Mutating an antibody Fv against a DUF995 domain-containing protein

The target was a DUF995 domain-containing protein from a Betaproteobacteria bacterium: MLAALVVFVTPAQGELSWRSVRGADLPALFVDHELADGVHYAYQFRSDGTFTGFNMGKAIRGTWRIAGDEFCWTQPRRAAAEECFDVERSGSSIRLLRDGYEAFSAALTPVKRPSREGSPQ

The starting Fv, numbered sequentially along each chain, was: VH: EVQLQQSGAELVKPGASVKLSCKASGYTFTSYYMHWVKQRPGRGLEWIGRIRPLTDLEKYNLKFKSKATLTVDKPSSTAYMQLSSLTSEDSAVYYCARNSPEVPSVLKYWGQGTTLTVSS VL: QAVVTQESALTTSPGETVTLTCRSSTGAVTESNEANWVQEKPRHLFTGLIGGTSNRVPGVPARFSGSLIGNKAALTITGAQTEDEAIYFCALRIPTQKVFGGGTKLTVL

Predicted starting complex, target first:
Amino acid sequence: MLAALVVFVTPAQGELSWRSVRGADLPALFVDHELADGVHYAYQFRSDGTFTGFNMGKAIRGTWRIAGDEFCWTQPRRAAAEECFDVERSGSSIRLLRDGYEAFSAALTPVKRPSREGSPQ
Amino acid sequence: EVQLQQSGAELVKPGASVKLSCKASGYTFTSYYMHWVKQRPGRGLEWIGRIRPLTDLEKYNLKFKSKATLTVDKPSSTAYMQLSSLTSEDSAVYYCARNSPEVPSVLKYWGQGTTLTVSS
Amino acid sequence: QAVVTQESALTTSPGETVTLTCRSSTGAVTESNEANWVQEKPRHLFTGLIGGTSNRVPGVPARFSGSLIGNKAALTITGAQTEDEAIYFCALRIPTQKVFGGGTKLTVL
């Protein structure tokens, strides 16, 4: 009976290629994009420094800004404390990092605009 | 077991540069920030900065931005801090430190410290 | 630049309750400052006690607790013991940076 070697199949290199996003590149990453983990939350960021969405089925709104090289947001329902994160990216996937750990792992994708056929807006 | 092993004491002249090292073991080196902290007698602790080894993302205390340069060598799991243009104000014990996974804002794991003496 | 201020020294006795405080020059200390406390004993022995204002690191004795009191972060030792004699540093996250206080020397007589 031969012992089986476990062979790990790794994802394509580009999907594991994380890089930091800093300074002036941060606003473009978030404006008019949706941050969603596919399970718990989805938030849409606006150029006026607001965001809206949901978390665990509850409607959420708040403010966001870029502070130096960090993404920061404030959600009024969370005792109004601002939270700030370093940002890393691989394609549409992002990590929000705080104090040396990954606090959020999600996708950032462009917000879909209503079609001219389906929406008066 | 998480361990942070720092390089030995340094005696250097004013105006020189020095490179201090911190070798990490017992964890995935690229997954956590490495912090550097300065301690002088009677002056408490000063946070110098931190680096994320995976991406080389650095952040510095503004006081140290032109003094310290943080780097890593991923293959050896070693963090480095270079201090430039040394003066007597740079004489201190320097620590590398890593956060607690259970309570991330706390620096739980500390190196033994490296004593730097800047003397003419 | 932000300054974090602690009492320079406090004296207590075994069994007493003592509270150390941690103030920021930038305003009231809040949960977003993620106040944390580190104990230093002789020979550079550092022990992380509390972070995120009130979350005790596993293994830290229950007599150590953290809170916000007024505009400050606080470390309370309920029933101080002689081995609690040490220097206690607080640190605050102040927009994107970590700032230590000067440390409080606690004497237990």

All structures and effects on binding here were computed predictions, not measurements.

The first mutant, heavy-chain S105→V in CDR-H3, was strongly favored by the calculation and became the best design so far. The starting Fv could not be placed reliably, whereas this one settled with the valine just grazing target D99. So light a contact hardly explains the size of the gain.

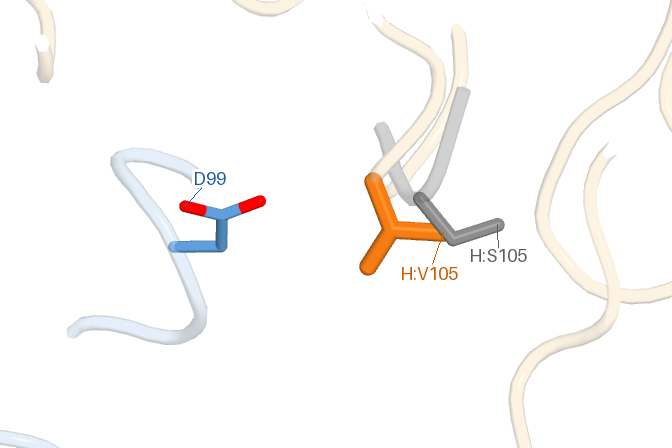
Heavy-chain S105→V beside target D99, with the old side chain gray, the new one orange and target residues blue. The close-ups each come from a single predicted structure, whose polar contacts are dashed; the text counts only contacts that most of the models share.

Light-chain T96→R in CDR-L3 was disfavored and dropped. The threonine had rested on target C84, while the arginine sat near target R65, probably trading useful packing for charge repulsion. Heavy-chain R50 also lost its salt bridge to target E70.

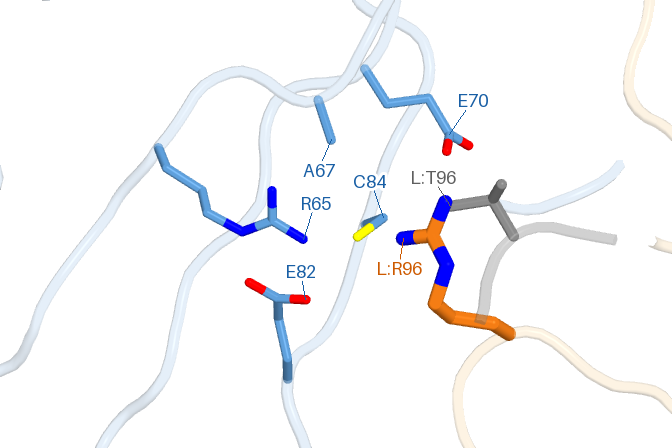
Light-chain T96→R with target R65, E70 and C84.

Heavy-chain L57→N, light-chain E34→S and light-chain R93→K came together, and the calculation strongly disfavored them. The leucine had packed against target S20, R22 and D86, while the glutamate and arginine had formed salt bridges with target R98 and E70, respectively. No dependable binding mode remained, and the blame could not be assigned to one mutation.

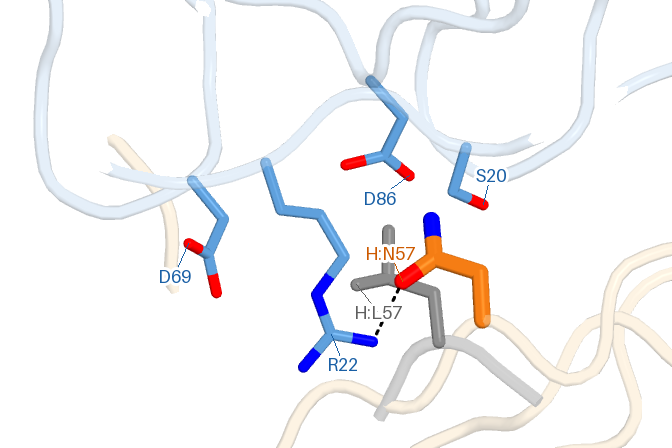
Heavy-chain L57→N with target S20, R22 and D86.

Heavy-chain D56→F with light-chain T30→F and E34→G was strongly favored, and all three were carried forward. In CDR-L1, F30 lay against target A79 and A80, where threonine had made no lasting contact; small alanines offer an accessible nonpolar surface for a ring. G34 gave up the salt bridge to target R98, and heavy-chain position 56 only brushed target R22 either way. Heavy-chain H35 and N99 gained hydrogen bonds to the backbone of target D99 and G100, respectively, suggesting a better overall fit, though no mutation's share was isolated.

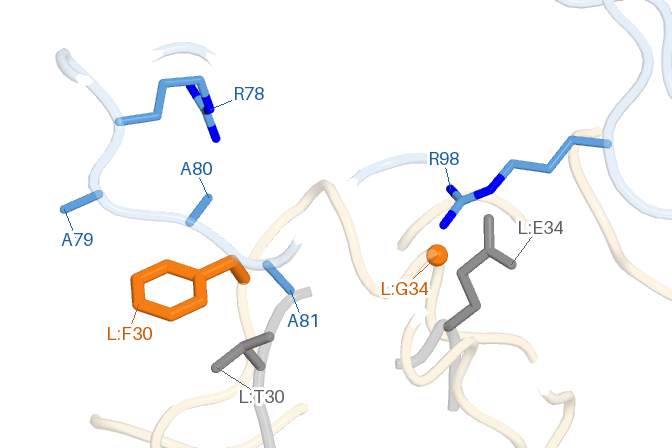
Light-chain T30→F and E34→G with target A79, A80, A81 and R98.

The reversion heavy-chain V105→S was strongly disfavored. In the best design so far, the valine packed against target R98 and D99. Serine scarcely reached D99, and heavy-chain H35 lost its hold on that residue too. Valine's branched hydrocarbon likely suited the carbon stems of these charged side chains and helped seat its neighbors.

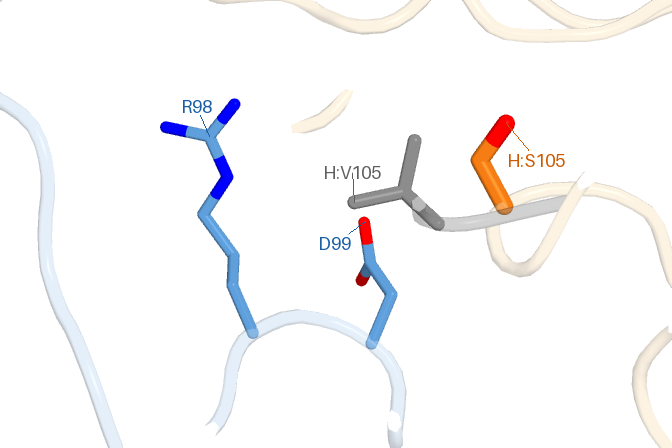
Heavy-chain V105→S with target R98 and D99.

Combining heavy-chain Y33→S and N99→Y with light-chain S32→G gave a strongly disfavored mutant with no convincing placement. Y33 had hydrogen-bonded to target D86 and covered target L97, D99 and G100. Heavy-chain N99 had bonded to the backbone of target G100, and light-chain S32 to that of target A81. Any of these losses could have mattered.

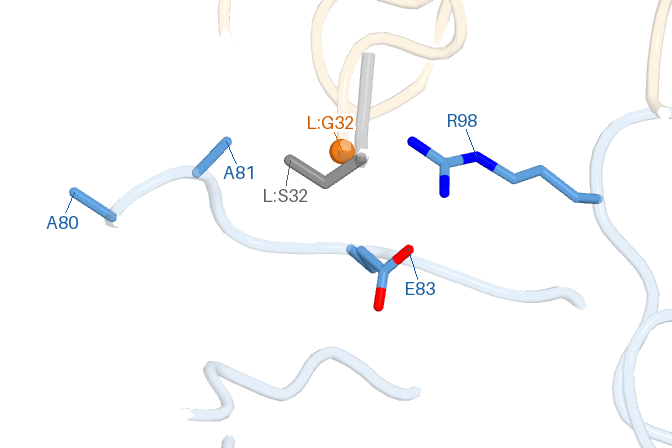
Light-chain S32→G with target A81, E83 and R98.

Heavy-chain V105→S plus light-chain S32→G and P95→S was also strongly disfavored, and the model could not settle on a complex. The mutations removed the valine's packing, the serine's contacts with target A81 and E83, and the proline's with target E82. Since V105→S was costly alone, this said little about the other two.

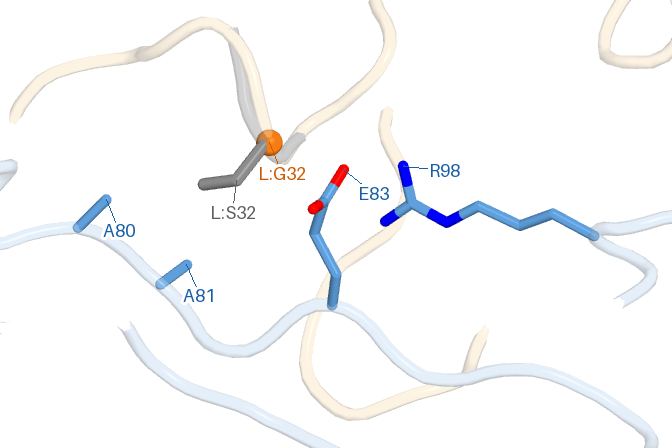
Light-chain S32→G, overlaid on the earlier design's pose, with target A81, E83 and R98.

Next came light-chain G34→L, which the calculation disfavored. Leucine packed against target R98, which glycine had hardly touched, but target D99 lost both its packing with heavy-chain V105 and its salt bridge with light-chain K98. The added bulk may have bought a local contact at the expense of better ones nearby, so glycine stayed.

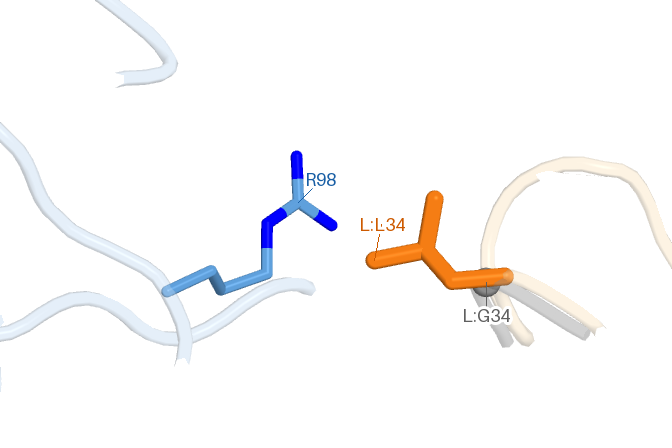
Light-chain G34→L beside target R98.

Heavy-chain K59→I in CDR-H2 was strongly disfavored. The lysine had lain against target E70 and formed a salt bridge with it, and with isoleucine the Fv had no reliable position. This acidic spot apparently called for a long, positive side chain.

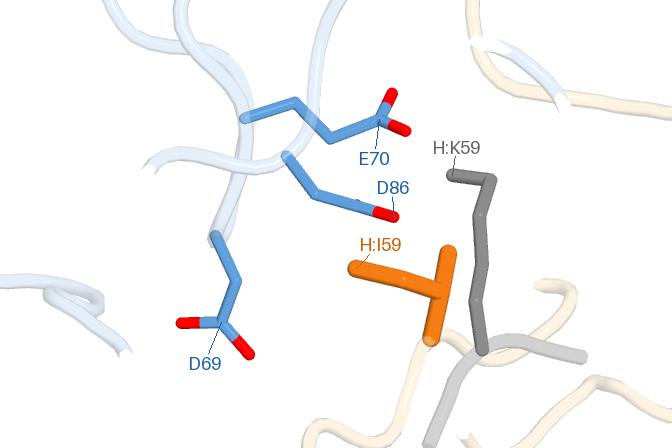
Heavy-chain K59→I with target D69, E70 and D86.

In the same loop, heavy-chain R50→V came out disfavored. The arginine's salt bridge to target D86 disappeared, and valine made no consistent contact. Heavy-chain K59 picked up D86 but stopped packing against target E70, and heavy-chain L57 left target D69, so the cost may have lain partly in that rearrangement.

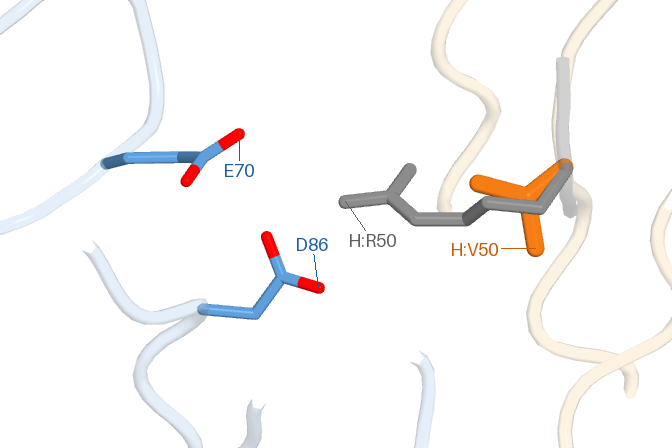
Heavy-chain R50→V with target E70 and D86.

The pair light-chain P95→N and T96→G was disfavored by the calculation. Proline had rested on target E82 and threonine on target E70 and C84, and neither replacement kept a stable contact. Losing a rigid proline while adding a flexible glycine may also have loosened CDR-L3.

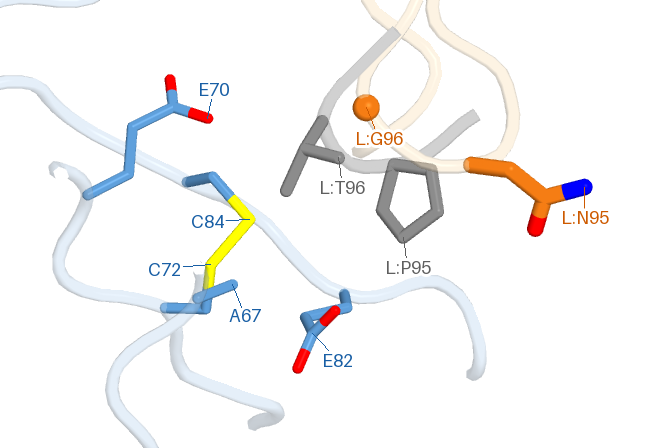
Light-chain P95→N and T96→G with target E70, E82 and C84.

Heavy-chain Y33→D in CDR-H1 was strongly disfavored and left no trustworthy complex. Aspartate could not replace the ring's coverage of target D86, L97, D99 and G100. It also brought negative charge toward two target aspartates, so lost packing and repulsion probably both contributed.

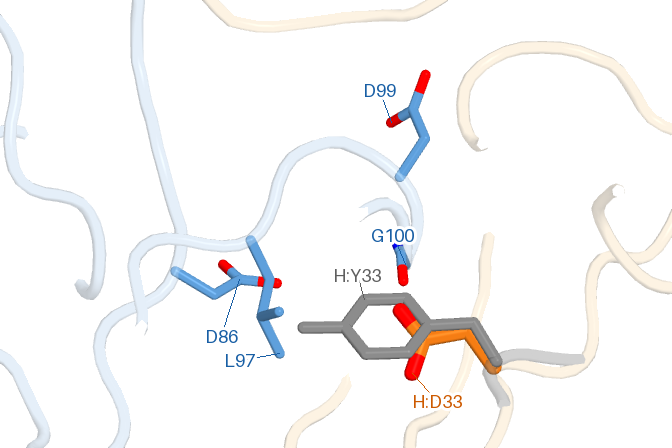
Heavy-chain Y33→D, overlaid on the earlier design's pose, with target D86, L97, D99 and G100.

Heavy-chain R52→K with light-chain S32→G and P95→N was strongly disfavored as well. The arginine had formed a salt bridge with target E88, despite lying near target R95, and the two light-chain residues had held target A81 through E83. The mutant could not be placed with confidence, leaving open whether lysine alone would have been tolerated.

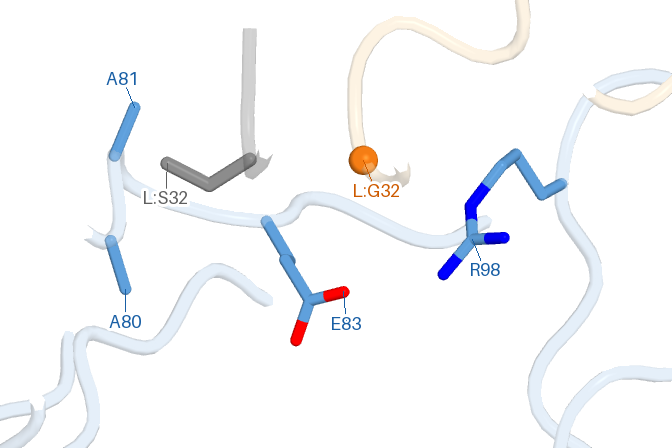
Light-chain S32→G with target A80, A81, E83 and R98.

Heavy-chain R50→N with light-chain R93→K was favored and became the best design so far. N50 only skimmed target D99, and heavy-chain K59 took over the salt bridge to target D86 while keeping target E70. Light-chain K93 gave up the arginine's bridge to E70 but kept the one to D99, and packed on target R98 without the earlier close approach of like charges. That relief may explain the gain, although neither mutation was tried alone.

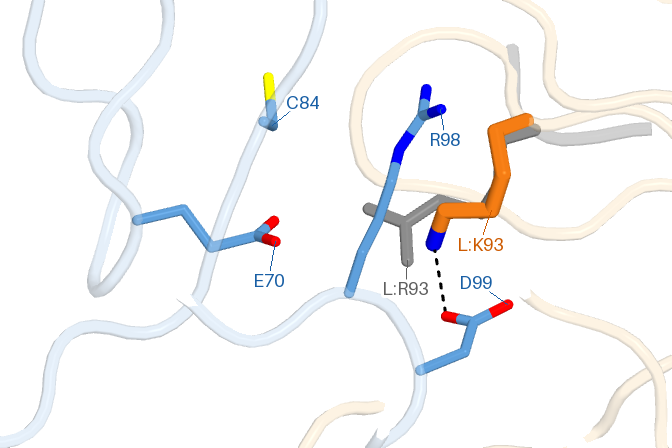
Light-chain R93→K with target E70, R98 and D99.

On that background, heavy-chain V105→S with light-chain F30→T and S32→G was strongly disfavored. S105 kept target D99 but lost R98, T30 reached only A81 of the target's alanine stretch, and G32 lost the hydrogen bonds to target A81 and R98. Heavy-chain Y33 and H35 shed contacts too, and new ones from light-chain K93 evidently did not compensate.

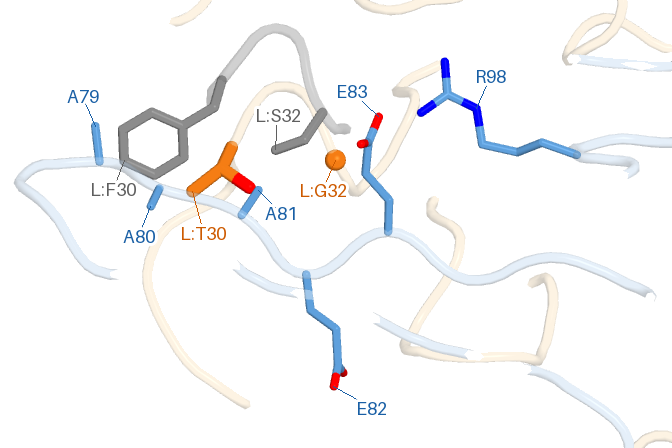
Light-chain F30→T and S32→G with target A79, A80, A81 and R98.

Heavy-chain L57→N with light-chain F30→T and T96→R was strongly disfavored, yielding no credible binding mode. The original residues had packed against three separate target patches: R22 and D86, A79 through A81, and E70 and C84. T96→R had already been disfavored alone, and losing two hydrophobic side chains plausibly added to the cost.

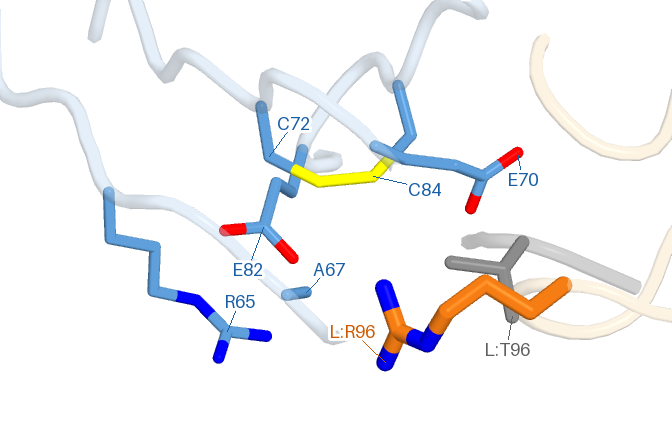
Light-chain T96→R with target R65, E70, E82 and C84.

The best design overall carried heavy-chain R50→N, D56→F and S105→V with light-chain T30→F, E34→G and R93→K. It was strongly favored over the start and had a confidently predicted interface: VH: EVQLQQSGAELVKPGASVKLSCKASGYTFTSYYMHWVKQRPGRGLEWIGNIRPLTFLEKYNLKFKSKATLTVDKPSSTAYMQLSSLTSEDSAVYYCARNSPEVPVVLKYWGQGTTLTVSS VL: QAVVTQESALTTSPGETVTLTCRSSTGAVFESNGANWVQEKPRHLFTGLIGGTSNRVPGVPARFSGSLIGNKAALTITGAQTEDEAIYFCALKIPTQKVFGGGTKLTVL

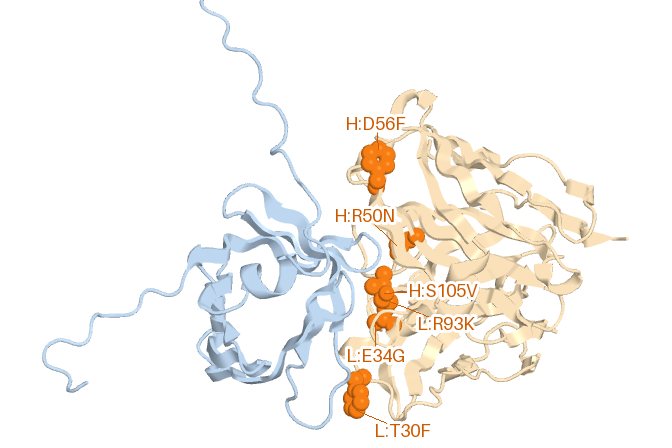
The final complex, with the target pale blue, the binder pale orange and side chains that differ from the start as orange spheres.

The predictions favored a binder that gripped target L97 through G100 with an aromatic heavy-chain Y33, a nonpolar heavy-chain V105, and heavy-chain H35 and N99 hydrogen-bonding to the target backbone. Around that core, they favored positive partners for the target's acids: heavy-chain K59 for E70 and D86, heavy-chain R52 for E88, and light-chain K93 and K98 for D99. Single mutations gave the firmest support to Y33, K59 and V105.

Mostly on the evidence of combined mutations, they also favored hydrophobic packing from heavy-chain L57 and light-chain F30, a hydrogen-bonding serine at light-chain 32, and compact light-chain P95 and T96 against target E82 and C84. They argued against an acid at heavy-chain 33, valine at heavy-chain 50, loss of the charge at heavy-chain 59, serine at heavy-chain 105, leucine in place of glycine at light-chain 34, and arginine at light-chain 96 near target R65.